Engineer: Two sequences to start from. The target is the putative HNH nuclease YajD from Macrococcus, possibly just one domain of it: MSFFIGVIRVALYNQCAKTMCRELVEKPHKYCEKHRKDTTEREYNKNRYKYSKEYLAFYNSAIWRKKRNKIKRRDNYQCQRCKCNGIITVGTVVDHIIPTKVNWDKRLDDDNLQLLCQSCHNVKTREDEKKYKI
The starting binder is an 83-residue minibinder: DVEEILERLERQLNEIEDRIENAVKRSGKKLTKKEIRKEYDYLARELARIMDENGADDDDEEERLLKKIEKFMKKMDRKFLKR

Structure prediction before any mutation:
Amino acid sequence: MSFFIGVIRVALYNQCAKTMCRELVEKPHKYCEKHRKDTTEREYNKNRYKYSKEYLAFYNSAIWRKKRNKIKRRDNYQCQRCKCNGIITVGTVVDHIIPTKVNWDKRLDDDNLQLLCQSCHNVKTREDEKKYKI
Amino acid sequence: DVEEILERLERQLNEIEDRIENAVKRSGKKLTKKEIRKEYDYLARELARIMDENGADDDDEEERLLKKIEKFMKKMDRKFLKR
């Protein structure tokens, strides 16, 4: 077996984690198709929990609270979408223009943040779900 | 301290409303969107100052203050905005 084939296996594949199973599966799967049903839901839920925990930690952080307050003041407590339409509406949600689920590295960029009212935030959220398929 | 902050905000809102009502009565003209925006910009700066002075990081307190300002601005829009 060539060294090159061994390197590809490590980079792209896991070995099935079921005891005594030696099947290879594409990352990020940990179990082969035969064993996936027993563990796929568990692994899905574990990854969902970890992802949710990272989001909760960020939104509860002091750095986010300071940034949120900065953006509220920058935007003069006004919904920016309503402002563009010539309507004065109190903003209540600091929104990520590019969602954190799409680009985590931009979570603190001032240029990626805008203050919205709840109504515009709900609309923007639905637009983002369509645009980014999330 | 929160109730004192809310009472102070309420007094400021009432004073602003009285000023505008008197100005509309004297001139016979309602306000433009630009004129109402000036009052809102003033209130937004006062809210920022109040939050800074009191060190309030309490989202519930901020939300209560914002809701009062929002109600006030909707009232100003209904009563005084030129259509």
């Amino acid at each position: 077996m060539s060294f090159f084939i061994g390197v590809i296996r490590v980079a792209l594949y896991n070995q099935c984690a079921k005891t005594m199973c030696r099947e290879l599966v594409e990352k990020p799967h940990k179990y082969c198709e035969k064993h996936r049903k027993d563990t796929t839901e568990r692994e899905y839920n574990k990854n969902r929990y970890k992802y949710s925990k990272e989001y909760l930690a960020f939104y509860n952080s002091a750095i986010w609270r300071k940034k949120r307050n900065k953006i509220k003041r920058r935007d003069n407590y006004q919904c920016q979408r309503c402002k563009c339409n010539g309507i004065i509406t109190v903003g209540t949600v600091v929104d990520h223009i590019i969602p954190t689920k799409v680009n985590w590295d931009k979570r603190l960029d001032d240029d990626n943040l805008q203050l919205l009212c709840q109504s515009c935030h709900n609309v923007k959220t639905r637009e983002d779900e369509k645009k980014y398929k999330i | 301290d929160v109730e004192e902050i809310l009472e102070r905000l309420e007094r400021q809102l009432n004073e602003i409303e009285d000023r505008i009502e008197n100005a509309v009565k004297r001139s016979g003209k309602k306000l433009t969107k630009k004129e109402i925006r000036k009052e809102y910009d003033y209130l937004a700066r006062e809210l920022a100052r109040i939050m800074d002075e009191n060190g309030a990081d309490d989202d519930d307190e901020e939300e209560r203050l914002l809701k009062k300002i929002e109600k006030f601005m909707k009232k100003m829009d209904r009563k005084f905005l030129k259509r």
Where does it sit?

Analyst: On helices and loops of the target. The helices offer mostly positive residues, R68, K72, R73 and K83, plus N69. The loops offer N76, Y77 and Q78, then G86, I87, I88 and V90. Binder helix 2 brings R37, Y40, D41, A44, L47, A48 and D52; helix 3 brings D59, E62, L66 and E70. Both the structures and the binding effects here are computed, so each outcome is a prediction, not a measurement.

Engineer: Trial 1 is D41I, on helix 2. Would you expect it to help the binder engage the target?

Analyst: D41 hydrogen-bonds to the target's N76 and Q78. The prediction is no: I41 should hinder engagement, so the baseline stays. The variant's pose is too uncertain to read new contacts. Probably, isoleucine cannot replace those hydrogen bonds.

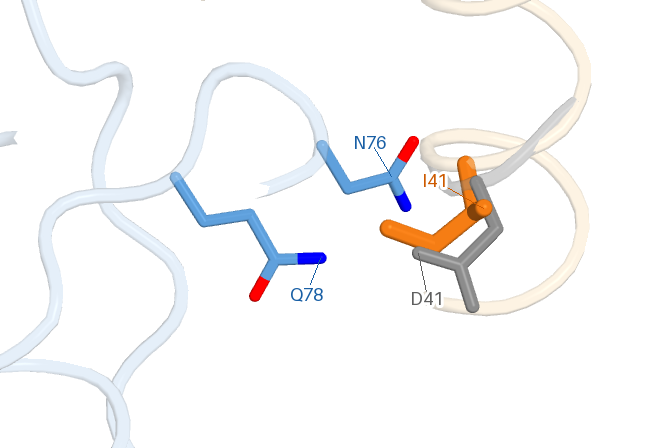
D41I in orange over the old side chain in gray, with target residues N76 and Q78 in blue. Each close-up shows one of several predicted models, with close polar atoms joined by dashes; the description keeps to bonds found in a majority of the models.

Engineer: Trial 2 moves to helix 3 with E62Q. E62 forms a salt bridge with the target's K72. What's the likely effect?

Analyst: A likely loss in predicted binding, and the baseline is kept. No reliable pose emerges for Q62. Glutamine is close in size but neutral, so the missing charge opposite K72 is the plausible cause.

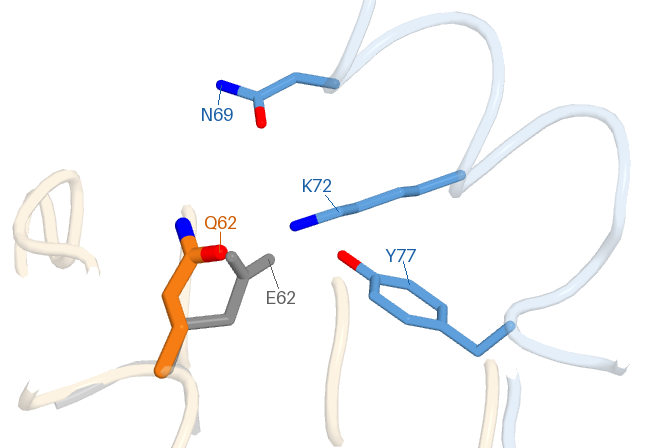
E62Q beside target residues N69, K72 and Y77.

Engineer: Trial 3 is K34R, on helix 2. Does this variant retain less affinity than the baseline?

Analyst: K34 has no steady contact with the target. The variant is predicted to retain about the same affinity, so the baseline does not change. R34 makes no steady contact either, and the positive charge is preserved, which fits a neutral result.

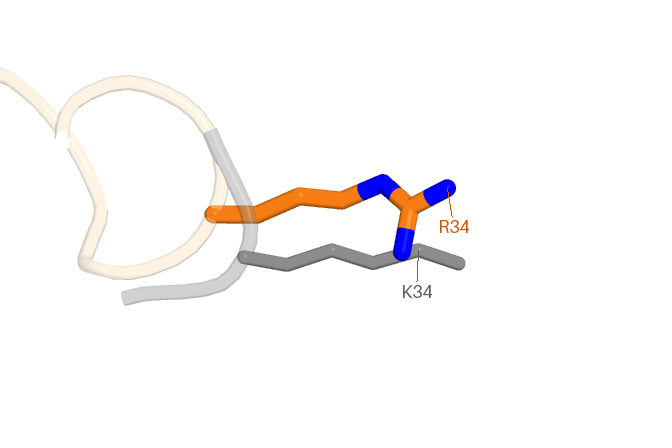
K34R, with no target residue close enough to be drawn.

Engineer: Trial 4 is Y40F. Y40 lies against the target's Y77, Q78, I88 and V90, and its side chain hydrogen-bonds to the backbone of Y77. Is the variant a tighter or a looser binder?

Analyst: Looser, by prediction, and the baseline stands. F40's contacts can't be read with confidence. Phenylalanine keeps the ring but lacks the hydroxyl, so the lost hydrogen bond is the likely reason.

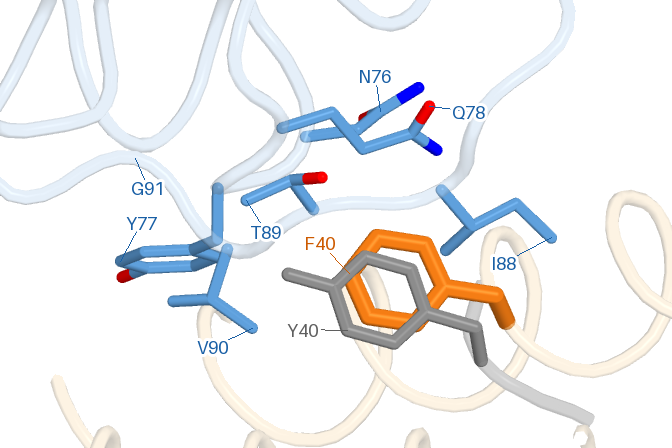
Y40F among target residues N76, Y77, Q78, I88, T89, V90 and G91.

Engineer: Trial 5 pairs two helix 2 changes, I36L + Y40M. Does the pair strengthen binding?

Analyst: I36 only grazes the target's I88, while Y40 has the broad contacts just described. Binding is predicted to get weaker, and the baseline remains. Neither new side chain has a dependable pose. Methionine lacks both ring and hydroxyl, which may matter most, but the two changes are not separated here.

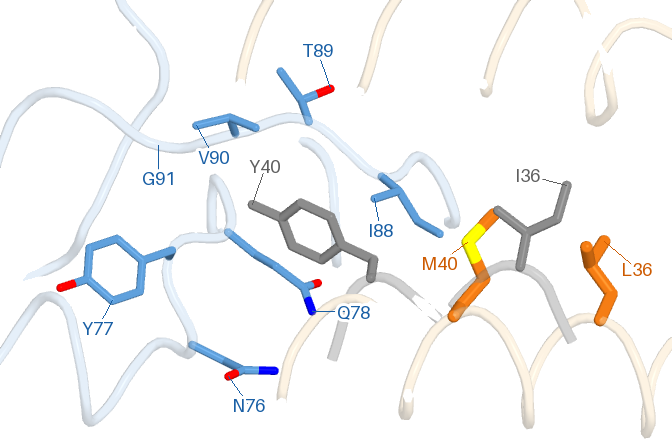
I36L + Y40M, with target residues N76, Y77, Q78, I88, T89, V90 and G91.

Engineer: Trial 6 is Y40L, alone. What is the expected binding outcome?

Analyst: The old tyrosine has the same packing and hydrogen bond to lose. Binding is probably diminished, so the baseline is unchanged. L40's placement is uncertain. Leucine is greasy but has no hydroxyl, so, as with phenylalanine, hydrophobic character alone does not seem to be enough.

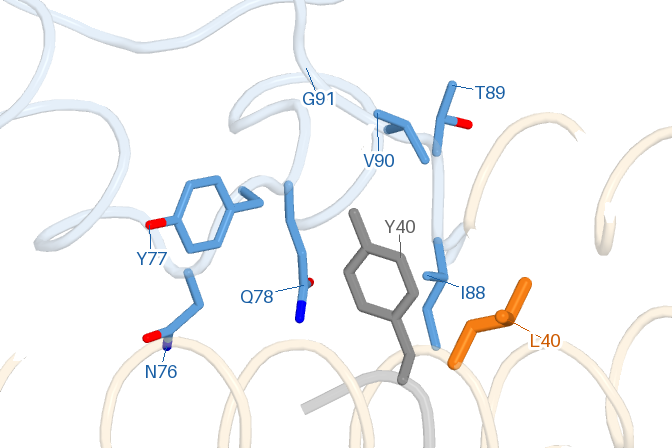
Y40L near target residues N76, Y77, Q78, I88, T89, V90 and G91.

Engineer: Trial 7 returns to the E62 salt bridge with K72, now with E62K. Would you expect it to help?

Analyst: No, it is predicted to hinder engagement, and the baseline holds. The model gives no trustworthy contacts for K62. The change puts a positive side chain where the target is already positive, so repulsion is a reasonable inference.

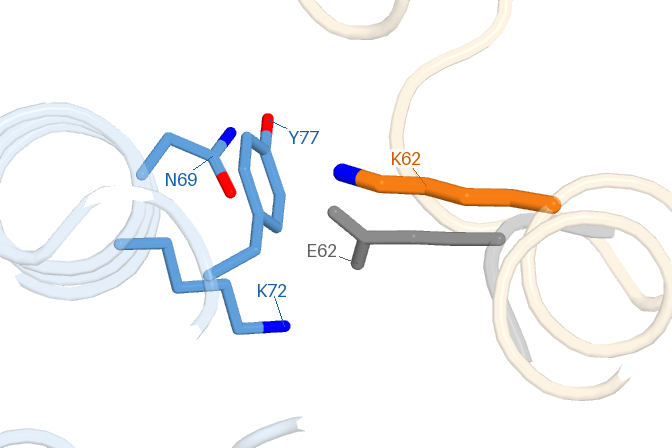
E62K facing target residues N69, K72 and Y77.

Engineer: Trial 8 is D41H, at the aspartate that hydrogen-bonds to N76 and Q78. What's its likely effect?

Analyst: Likely a loss in predicted binding; the baseline carries on. H41 has no clear pose. Histidine can hydrogen-bond, so polarity alone may not suffice. Its bulkier ring, or the loss of the acid, may be at fault.

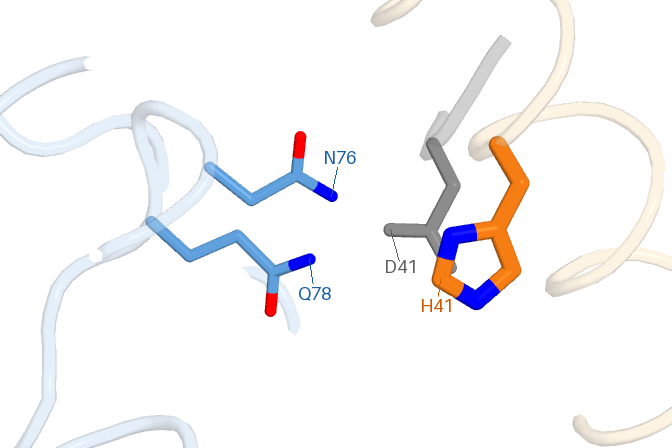
D41H with target residues N76 and Q78.

Engineer: Trial 9 is A48M. A48 is a small helix 2 residue resting against the target's R73. Does the variant retain less affinity than the baseline?

Analyst: Yes, it is predicted to retain less, so the baseline stays put. M48's new contacts are unresolved. Methionine is much larger than alanine, and crowding is the simplest explanation.

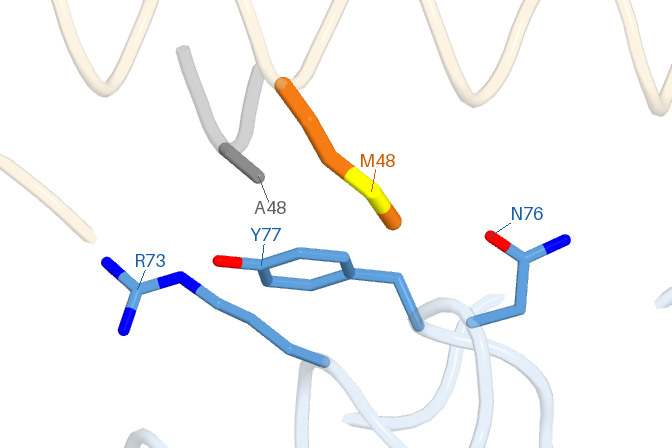
A48M beside target residues R73, N76 and Y77.

Engineer: Trial 10 is A56V, in the loop between helices 2 and 3. A56 has no steady contact with the target. Is the variant tighter or looser?

Analyst: Tighter, and by a large predicted margin; A56V becomes the baseline. V56 itself still has no steady contact. Elsewhere, A48 now reaches Y77, D59 gains a salt bridge with K72, and E63 packs against T92. In exchange, R37 loses its packing on I88, and Y40 loses its packing on Y77 and V90. The contacts don't show how valine brings this about.

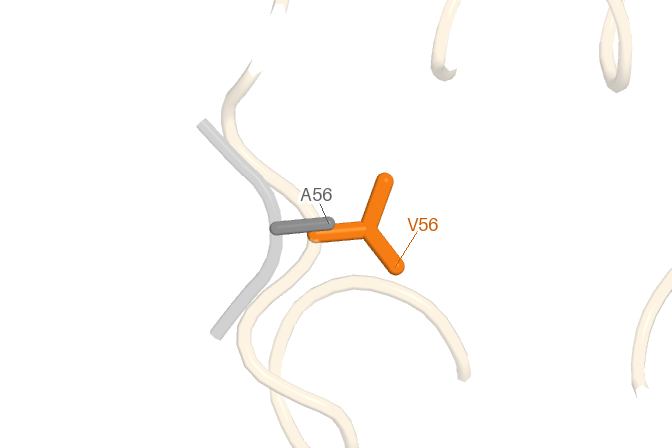
A56V, with no target residue close enough to be drawn.

Engineer: Trial 11 is E70M, on helix 3. In the new baseline, E70 packs against the target's V90 and its side chain hydrogen-bonds to that residue's backbone. Does the change strengthen binding?

Analyst: No, binding is predicted to get much weaker, and the A56V design remains the baseline. M70 has no reliable pose. Methionine could still offer hydrophobic surface, but not the carboxylate, so losing the hydrogen bond probably hurts.

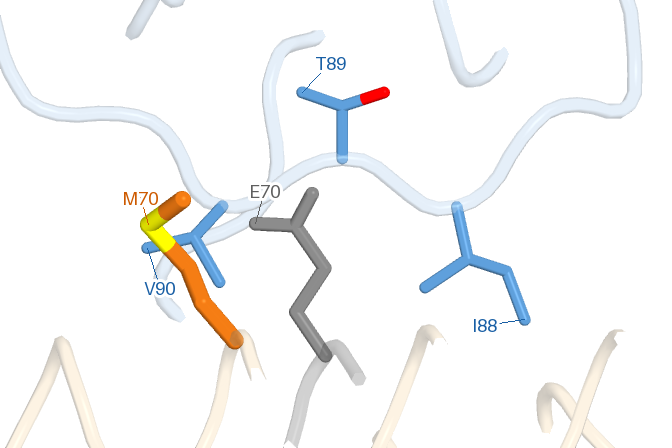
E70M near target residues I88, T89 and V90.

Engineer: Trial 12 is E70K + K74R. E70 has those same contacts with V90, and K74 merely brushes I88. What is the expected binding outcome?

Analyst: Probably strongly diminished binding, so the baseline is retained. Neither replacement can be placed confidently. Replacing the acid at 70 with a positive side chain is the likelier problem, since K74R keeps its charge, but the pair leaves that unproven.

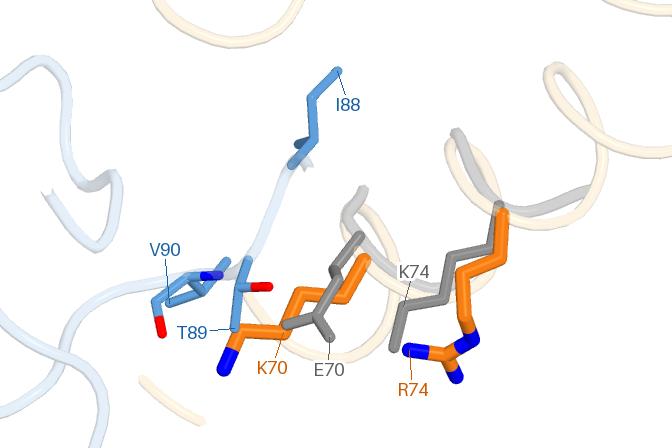
E70K + K74R with target residues I88, T89 and V90.

Engineer: Trial 13 is K33Q + R37A, both on helix 2. K33's side chain hydrogen-bonds to the backbone of the target's G86, and R37 hydrogen-bonds to Q78. Would you expect the pair to help?

Analyst: Yes, it is predicted to help, by a plain margin, and the pair joins A56V in the baseline. Q33 only skims G86 and I87, and A37 skims G86 and I88. The pose shifts: A44 packs on Q78 and R45 on N76, though R45 also nears the like-charged K83. Y40 loses its hydrogen bond to the N76 backbone and its packing on Q78, and D41 keeps Q78 but loses N76. Removing two positive charges near a positive surface may help, but neither change can be credited alone.

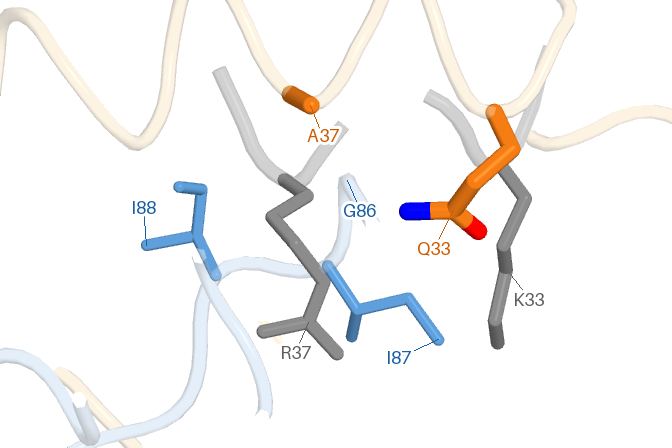
K33Q + R37A by target residues G86, I87 and I88.

Engineer: Trial 14 is R45D. R45 packs on N76 but sits near K83, charge against like charge. What's the likely effect?

Analyst: Likely a large loss in predicted binding, and the baseline is kept. D45 has no dependable pose. Charge alone would have favored the aspartate, so the contacts don't settle this; the shorter side chain may simply give up the packing on N76.

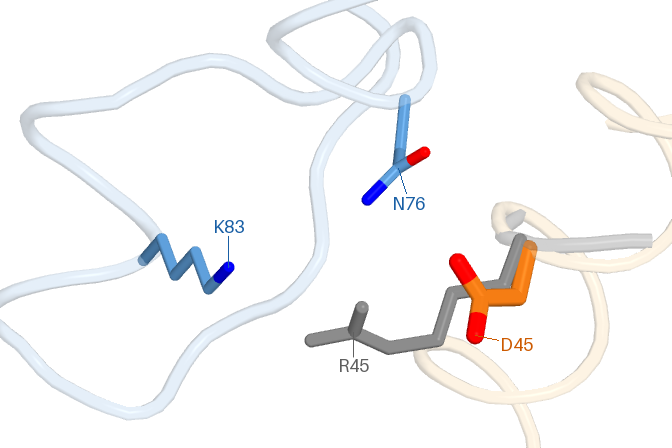
R45D with target residues N76 and K83.

Engineer: Trial 15 is L47F. L47 packs on the target's Y77 from helix 2. Does the variant retain less affinity than the baseline?

Analyst: No, it is predicted to hold more, a plain gain, and L47F is carried forward. F47 packs on the same Y77. A larger, aromatic side chain against a tyrosine is a sensible explanation.

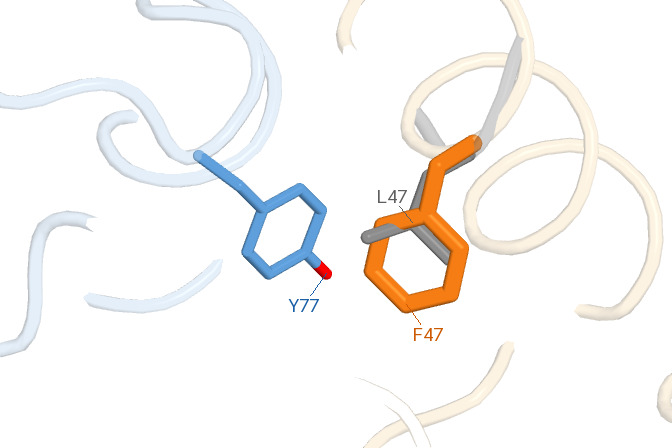
L47F against target residue Y77.

Engineer: Trial 16 is D41T + D59Y. D41 hydrogen-bonds to Q78, and D59 on helix 3 forms a salt bridge with R68. Tighter or looser?

Analyst: Much looser, by prediction, so the baseline stays. T41 scarcely meets Q78 and I88, while Y59 packs on R65 and R68. R45 also moves away from K83, which doesn't rescue the design. Two acids are lost from a positive surface, the probable reason, though the trial can't apportion the blame.

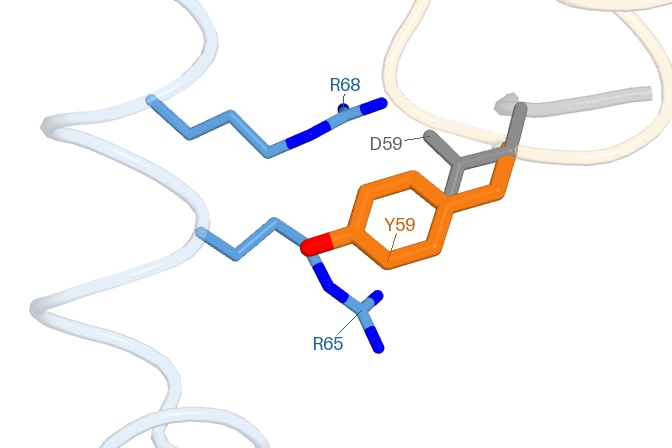
D59Y, from the D41T + D59Y trial, with target residues R65 and R68.

Engineer: So which design is best overall?

Analyst: The one carrying K33Q, R37A, L47F and A56V, predicted to bind far better than the start: DVEEILERLERQLNEIEDRIENAVKRSGKKLTQKEIAKEYDYLAREFARIMDENGVDDDDEEERLLKKIEKFMKKMDRKFLKR

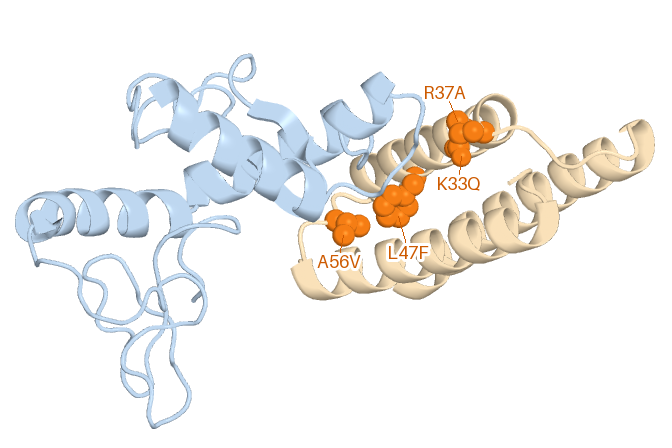
The whole final complex, target pale blue and binder pale orange, with the side chains that differ from the start as orange spheres.

Engineer: What does this target want from a binder?

Analyst: The predictions favor acids facing its positive helices. E62 pairs with K72, and both neutral and positive replacements look worse. D52 pairs with R73 and D59 with R68; D52 was never varied, and D59 only alongside D41. At 41, keep aspartate near Q78: isoleucine and histidine each look worse, and threonine fails in a pair. At 70, keep glutamate by V90, since methionine looks much worse and lysine does too, in a pair.

Around Y77, they favor an aromatic at 47 and a small alanine at 48, where methionine looks worse. Tyrosine at 40 outdoes phenylalanine and leucine, although those tests were made on the starting design and its contacts have since shrunk to I88. L66, packing on Y77 and V90, is untested.

Avoid aspartate at 45, despite K83 nearby. Valine at 56 is favored without a clear mechanism; its backbone hydrogen-bonds to R73 in the final model. Trimming positive charge at 33 and 37 is favored only as a pair.